How does a binder grip a surface where greasy side chains lie among charged groups and exposed backbone? Covering nonpolar atoms pays, but polar groups stripped of water need new partners. A nanobody faces this problem on our target, a bacterial PqqD family protein.

Target sequence: MSVNLLDLIPQKKLESRENEDGTITILKPKYQNKFMKKYVLPRMKKPHFNVNLDEYGSFVWKHIDGDKTVEDIGKDLQKNFSEKIEPVYERLSVFIHSLVRYKFIEFKNYHPEKEEKGSK

Starting nanobody: QVQLQESGGGLVQAGGSLRLSCAAAGRSLSDYIMGWFRQAPGKEREFVGTMWWSADIAYYADSVKGRFIISRDNAKNTVYLQMNSLKPEDTAVYYCAAAYLKNLSFFFRYYWGQGTQVTVSS

Predicted complex (target, then binder):
Amino acid sequence: MSVNLLDLIPQKKLESRENEDGTITILKPKYQNKFMKKYVLPRMKKPHFNVNLDEYGSFVWKHIDGDKTVEDIGKDLQKNFSEKIEPVYERLSVFIHSLVRYKFIEFKNYHPEKEEKGSK
Amino acid sequence: QVQLQESGGGLVQAGGSLRLSCAAAGRSLSDYIMGWFRQAPGKEREFVGTMWWSADIAYYADSVKGRFIISRDNAKNTVYLQMNSLKPEDTAVYYCAAAYLKNLSFFFRYYWGQGTQVTVSS
Repeated sequence: MSVNLLDLIPQKKLESRENEDGTITILKPKYQNKFMKKYVLPRMKKPHFNVNLDEYGSFVWKHIDGDKTVEDIGKDLQKNFSEKIEPVYERLSVFIHSLVRYKFIEFKNYHPEKEEKGSK
Repeated sequence: QVQLQESGGGLVQAGGSLRLSCAAAGRSLSDYIMGWFRQAPGKEREFVGTMWWSADIAYYADSVKGRFIISRDNAKNTVYLQMNSLKPEDTAVYYCAAAYLKNLSFFFRYYWGQGTQVTVSS
């Protein structure tokens, strides 16, 4: 039985910064394992990969607050961008999927079920 | 590129059910969102629903919510549209679509199937 994307509540897993033009850069640490984080990462000149979001992605990222649903974020997009964002929920579905795939976000209210065969 | 082929369309009475299939060839679907669209005569193509291939997460248009169910079979590389409680206004050509998932932008393209006709008689 599938879960409705619009009911899901995204939350951020990574830090970010806002650029001068209002767009967001997500800061993805180059290392996540315990040893590298403790001994290598603090000595690095550039400890993060910078992941730049466009105008629309930046808006979505700013509206991921751990409380809004995907539906709420879509309504905010429609209000701010009007026709430019349509079809909003199809676009949002693709973008949110990318954020999940890259592990930039997770959902507070989604716990994937284990498949008995043919799982990932 | 992914290639999509719909099947299962036909004539059905109002209140009836029909299951459409969309077989994919050429690529694994694991990096795609699969979708269904429809186009009635004289109307623009409209969104029906999508499902993430990698997870049981879906989104449906209000007009079909609760009546239509998208599912997938990983072994057959196939996505399905189960259409229940069909109405005459569901009459349309139904298209399977796939959107590639490695984009970090709101620009994406669908890859489209050829379409299959569904006709719901009163």

All structures and binding outcomes here are computed estimates, not measurements. Numbering runs sequentially along each chain, without an antibody scheme. Each mutant alters the current lead, the best nanobody so far.

## Mutant 1: CDR1 and CDR2

S30 grazes target R101, A55 grazes target Y110, and A58 pairs its backbone with target V3 and L5. What does S30→D + A55→L + A58→T do?

The mutant is predicted to bind more weakly and is dropped. L55 rests on target Y110 and T58 hydrogen-bonds to target S2, gains that leave the decline unexplained.

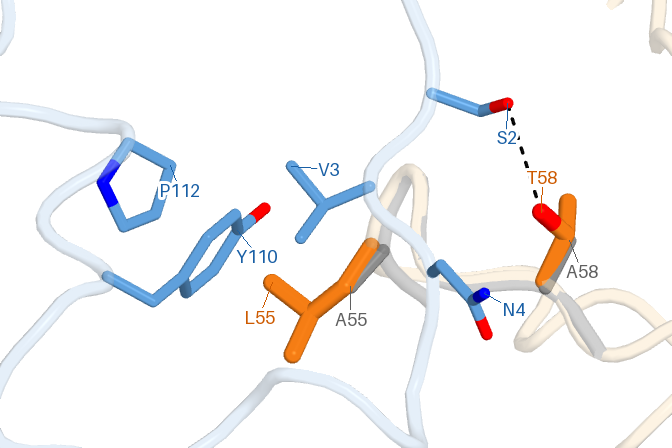
A58→T and A55→L near target S2, V3 and Y110, with old side chains gray, new ones orange and target residues blue. The close-ups each come from a single predicted structure, whose polar contacts are dashed; the text goes by what most predictions agree on, which may be fewer bonds.

## Mutant 2: Position 58

What about A58→T alone, where the backbone meets target V3 and L5?

Predicted affinity is lower, so alanine stays. Threonine keeps both pairings and adds a hydrogen bond to target S2; the contacts reveal no cause.

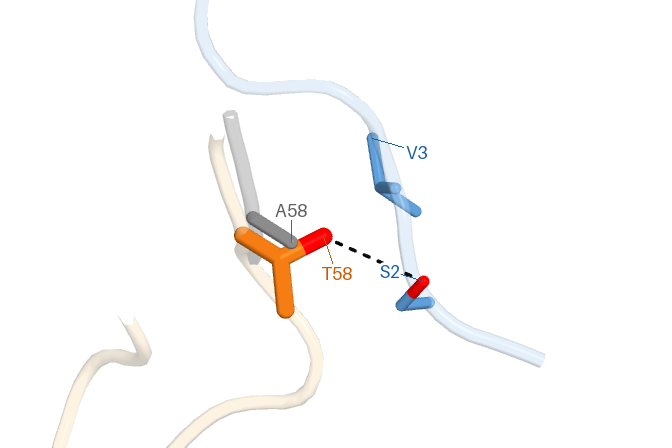
A58→T beside target S2 and V3.

## Mutant 3: Positions 52, 56 and 106

W52 touches target L5, I96, H97, V100 and F107, while D56 pairs with target V3's backbone. F106 occupies a target pocket including Y56, V60, L77, R91 and F95. How does W52→R + D56→P + F106→L fare?

The modelled interaction gets stronger, making this the current lead. R52 keeps only target H97 and V100. P56 preserves the pairing and touches target S2, and L106 holds the pocket with fewer contacts. Proline may stiffen CDR2, but no mutation can be credited separately.

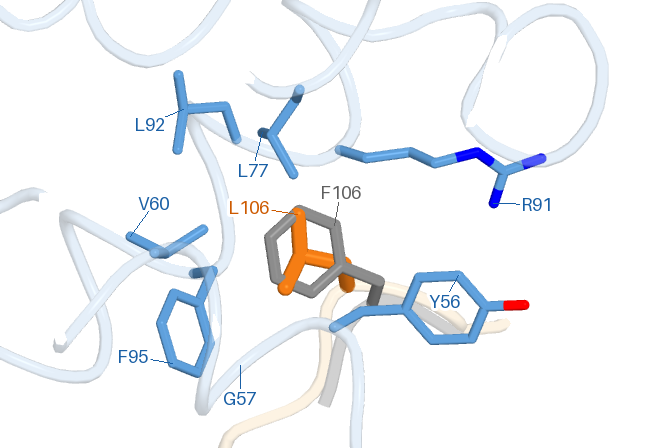
F106→L among target Y56, V60, L77, R91 and F95.

## Mutant 4: Positions 56, 57 and 108

P56 pairs with target V3, I57 lies against target L5, L8, H97, F107 and Y110, and F108 covers target R91 and V94. What follows from P56→Y + I57→F + F108→E?

Predicted affinity is far lower, and the lead stands. Y56 reaches target Y110 and E115 without the backbone pairing, F57 shifts toward target V3, and E108 loses target R91. Broken pairing or a charge beside target V94 could be responsible.

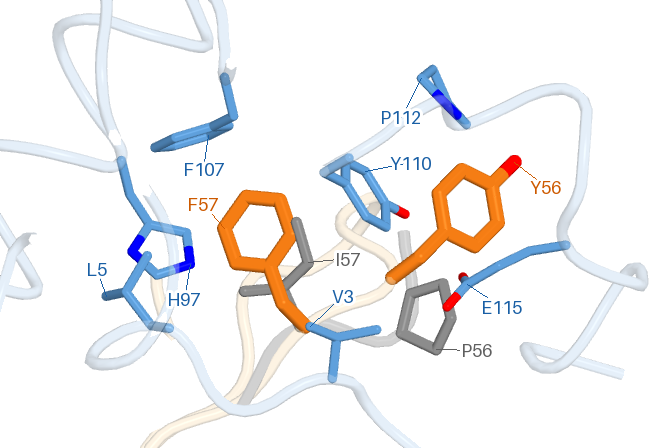
I57→F and P56→Y near target V3, L5, Y110 and E115.

## Mutant 5: Position 52

R52, in CDR2, leans on target H97 and V100. What happens with R52→M?

This mutant is predicted to bind more tightly and becomes the current lead. Methionine also reaches target I96 and F107. A flexible, uncharged chain probably suits this largely nonpolar patch better than arginine, which is costly to dehydrate.

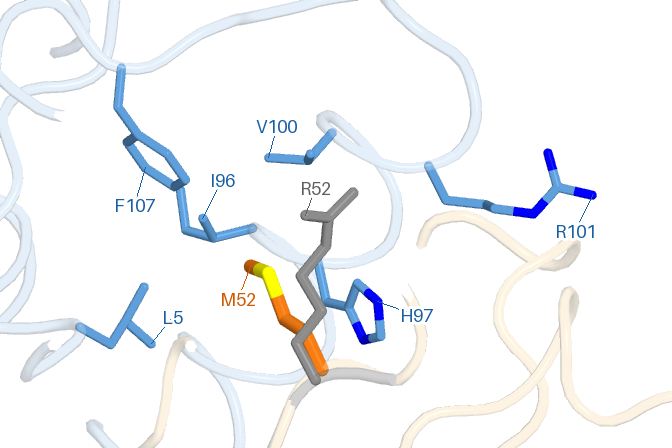
R52→M against target I96, H97, V100 and F107.

## Mutant 6: Position 106

L106, in CDR3, nestles among target Y56, V60, R91 and F95. How does L106→S affect binding?

The modelled interaction gets much weaker, so leucine remains. Serine hydrogen-bonds to target D54 but keeps only target Y56 from the pocket. Polar bonds apparently cannot repay the lost nonpolar burial.

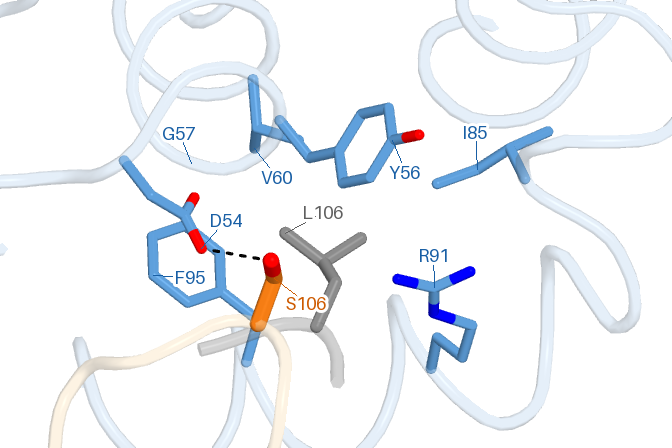
L106→S near target D54, Y56, V60, R91 and F95.

## Mutant 7: Positions 106 and 107

Next to the pocket-filling L106, binder F107 touches target Y56, I85 and R91. What does L106→Y + F107→I bring?

The pair is predicted to be very harmful and is discarded. Y106 hydrogen-bonds to the backbone of target V88 and L92, while I107 merely brushes target D54. Either the lost ring at 107 or a buried hydroxyl may be costly.

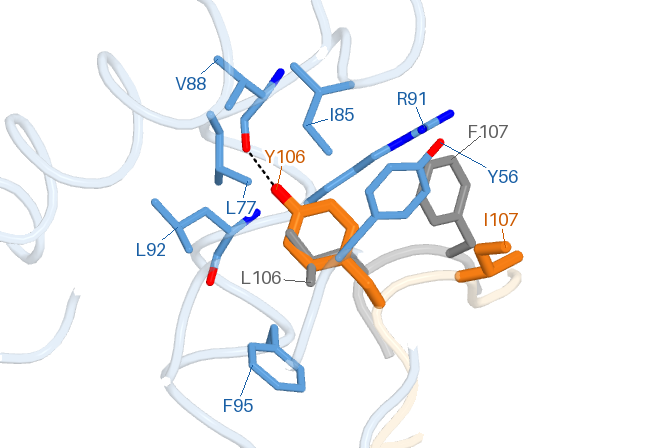
L106→Y + F107→I among target Y56, I85, V88, R91 and L92.

## Mutant 8: Positions 28, 30 and 58

S28 has no lasting contact, S30's backbone bonds to target R101, and A58 pairs with target V3 and L5. Does S28→D + S30→D + A58→T matter?

Predicted affinity is about the same, and the lead is kept. The backbone bonds persist and T58 touches target S2. Neither aspartate forms a salt bridge, which may explain the small effect.

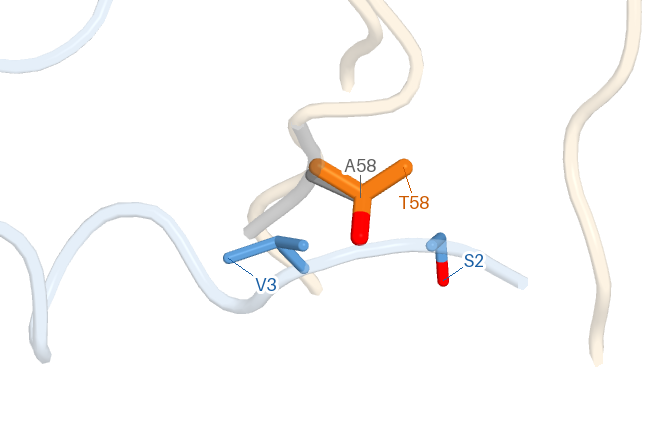
A58→T next to target S2 and V3.

## Mutant 9: Positions 58, 104 and 107

A58 pairs with the target backbone, L104 touches target S98 and F104, and binder F107 covers target Y56, I85 and R91. What comes of A58→T + L104→I + F107→G?

The modelled interaction gets weaker, and nothing is carried forward. T58 bonds to target S2 and I104 adds target F95 and Y102, but G107 only skims target R91. Losing the ring, and perhaps loosening the loop, is a plausible cause.

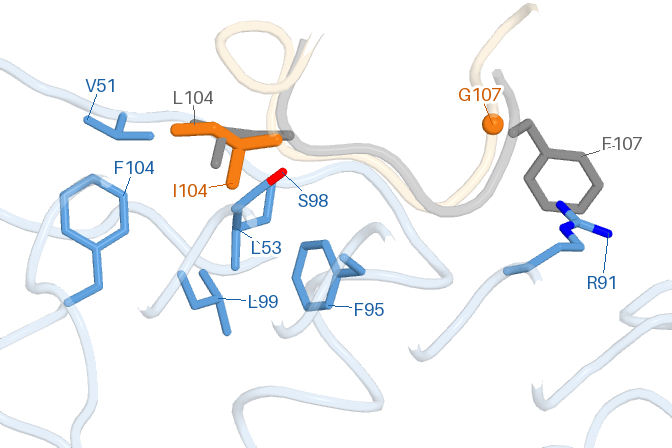
L104→I and F107→G near target R91, F95, S98 and F104.

## Mutant 10: Position 28

S28, in CDR1, has no stable partner on the target. What does S28→T change?

It is predicted to be harmless but no improvement, so serine stays. Threonine finds no partner either, presumably lying outside the interface.

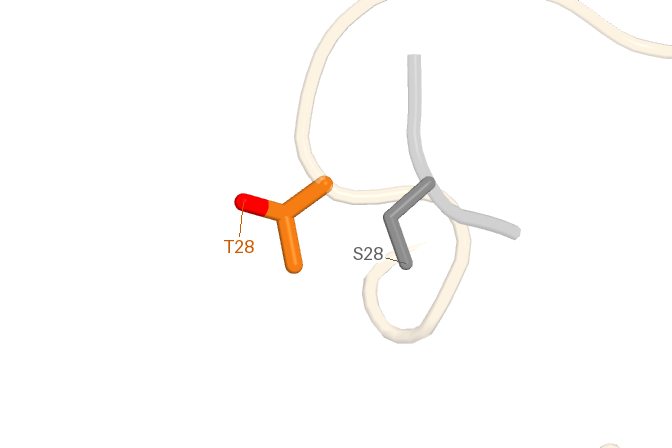
S28→T, with no target residue close enough to draw.

## Mutant 11: Positions 57 and 108

I57 sits against target L5, L8, F107 and Y110, and F108 against target R91 and V94. How does I57→N + F108→L turn out?

This mutant is predicted to bind far more weakly and is dropped. N57 trades its nonpolar contacts for a backbone bond to target H97, P56 loses its pairing, and L108 retains only target V94. A polar amide probably suits the patch around 57 poorly.

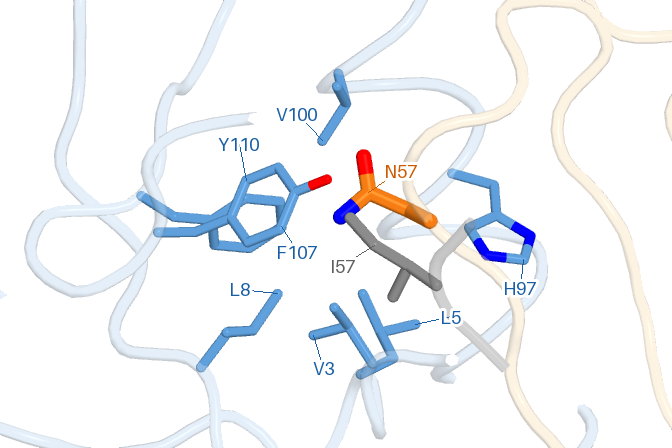
I57→N among target L5, L8, H97, F107 and Y110.

## Mutant 12: Position 58 revisited

A58 still pairs with target V3 and L5. What does A58→T do in the current lead?

Predicted affinity hardly moves, and alanine is retained. The pairing survives, likely because it uses only backbone atoms. The earlier penalty seems to depend on the surrounding sequence.

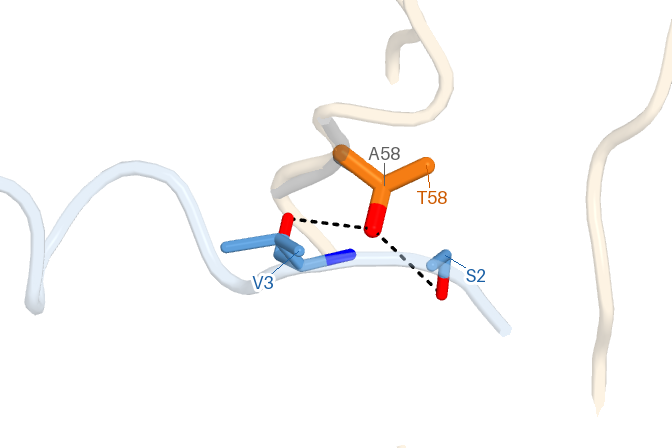
A58→T alongside target S2 and V3.

## Mutant 13: Position 108

F108 rests on target R91 and V94. What is the effect of F108→W?

Predicted affinity is much lower, leaving the lead unchanged. Tryptophan touches the same residues, but binder L101 loses contact with target H97 and its bond to target S98. The larger ring may displace CDR3.

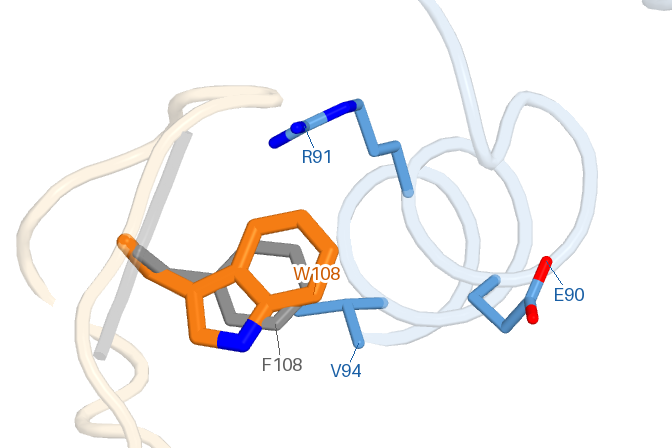
F108→W near target E90, R91 and V94.

## Mutant 14: Positions 51, 99 and 102

M51 grazes target S2, A99 touches target V94, and K102 lies on target Y102. Where does M51→F + A99→F + K102→V take the design?

The combination is predicted to be harmful and is set aside. F51 brushes target H97, V102 loses steady contact, and F99 keeps target V94 while binder I33 loses it. Added bulk may shift the interface.

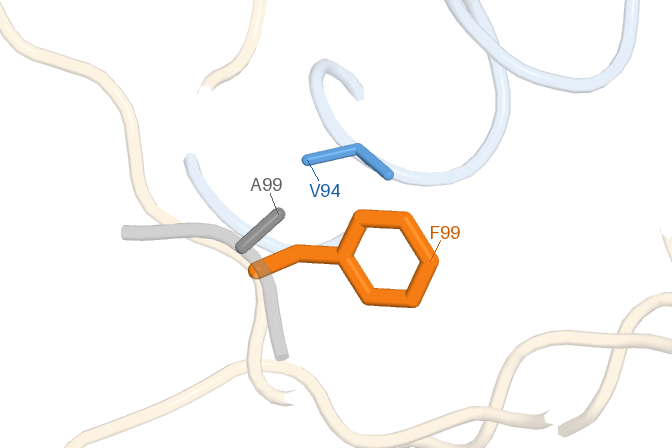
A99→F beside target V94.

## Mutant 15: Position 108 revisited

With F108 still on target R91 and V94, how does F108→V compare?

The modelled interaction is essentially unchanged, and phenylalanine stays. Valine keeps target V94 and gives up target R91, suggesting that a modest nonpolar group suffices here.

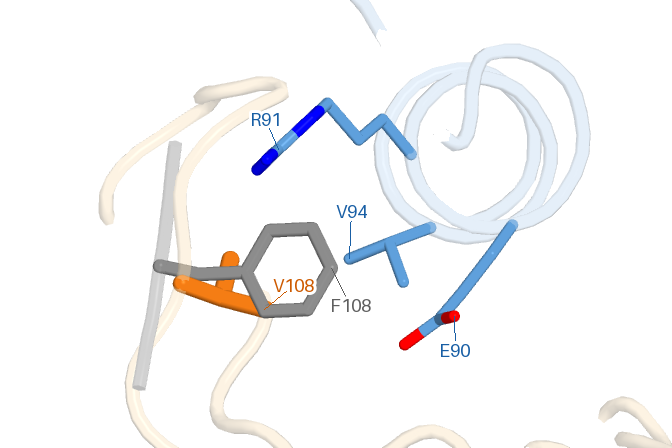
F108→V facing target E90, R91 and V94.

## Mutant 16: Position 102

Binder K102 lies along target Y102. What results from K102→Y?

The mutation is predicted to be neutral and is not adopted. The new tyrosine touches and hydrogen-bonds to target R101 and Y102, while binder D31 loses its bond to target Y102. Gains and losses may cancel.

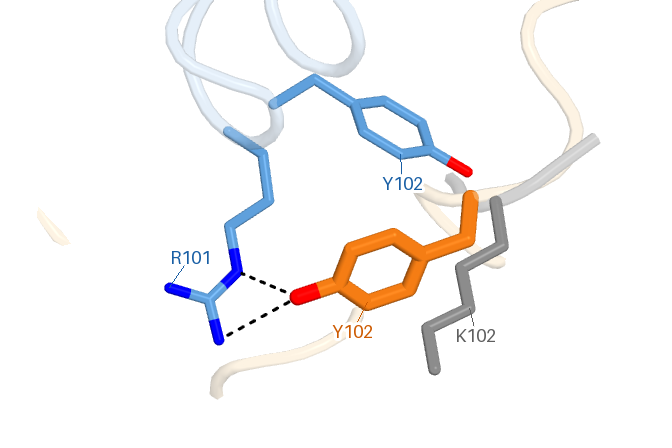
K102→Y beside target R101 and Y102.

## Mutant 17: Positions 54, 101 and 104

S54 lacks a steady partner, L101 contacts target H97, S98, R101 and Y102, and L104 meets target S98 and F104. What about S54→Q + L101→K + L104→Y?

The mutant is predicted to bind more weakly, so the lead holds. Q54 bonds to target H97, K101 keeps only target Y102, and Y104 leaves target S98 while reaching target V51 and Y102. Lost packing along the target helix probably outweighs the gains.

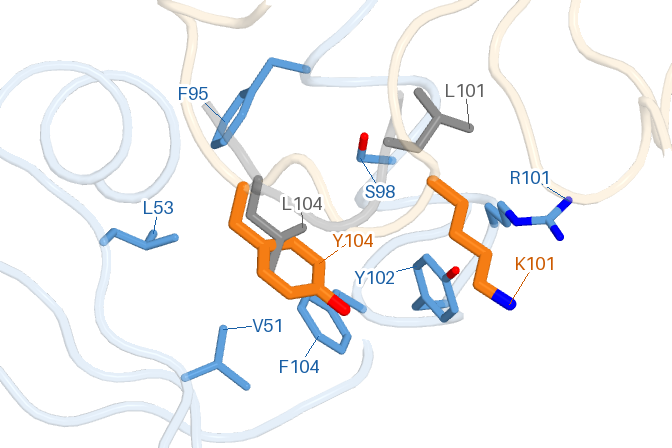
L104→Y and L101→K near target V51, S98, R101, Y102 and F104.

## Mutant 18: Positions 33 and 104

I33, in CDR1, touches target V94 and H97, and L104 touches target S98 and F104. How does I33→S + L104→I fare?

The pair is predicted to be helpful and becomes the current lead. S33 keeps both contacts and hydrogen-bonds to target H97, while I104 adds target F95 and Y102. A polar partner for histidine or better-placed branching could each help; neither mutation is tested alone.

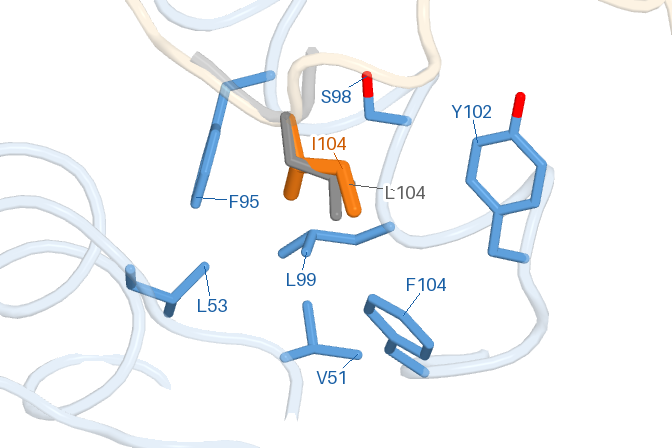
L104→I among target F95, S98, Y102 and F104.

## What this target wants

Mutant 18 is the best design overall, predicted to bind far more tightly than the start. It carries I33→S + W52→M + D56→P + L104→I + F106→L.

Final nanobody: QVQLQESGGGLVQAGGSLRLSCAAAGRSLSDYSMGWFRQAPGKEREFVGTMMWSAPIAYYADSVKGRFIISRDNAKNTVYLQMNSLKPEDTAVYYCAAAYLKNISLFFRYYWGQGTQVTVSS

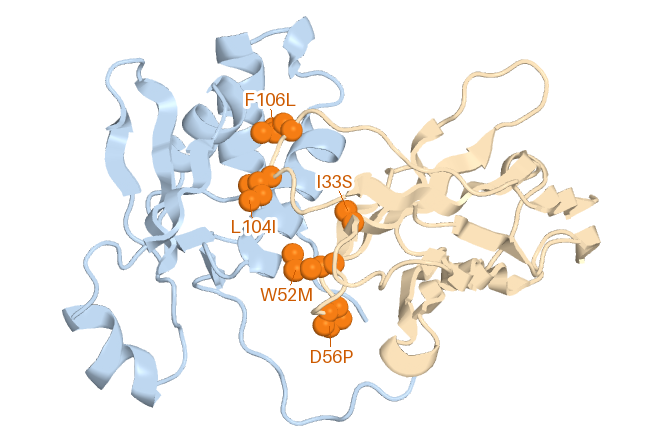
The final complex, with the target pale blue, the binder pale orange and side chains that differ from the start as orange spheres.

The predictions favor nonpolar side chains of suitable size. In CDR3, that means leucine at 106 in the pocket around target Y56, V60 and F95, and phenylalanine or valine at 108 over target V94. Combined mutations suggest keeping binder L101 and F107, with isoleucine at 104 accompanied by serine at 33.

In CDR2, they favor methionine over arginine at 52 and, less certainly, isoleucine at 57, flanked by P56 and A58 pairing with the target backbone.

They argue against serine at 106 and tryptophan at 108, and probably against polar residues at 57 or 101 and removing the ring at 107. Extra hydrogen bonds seem a poor trade when they cost nonpolar packing.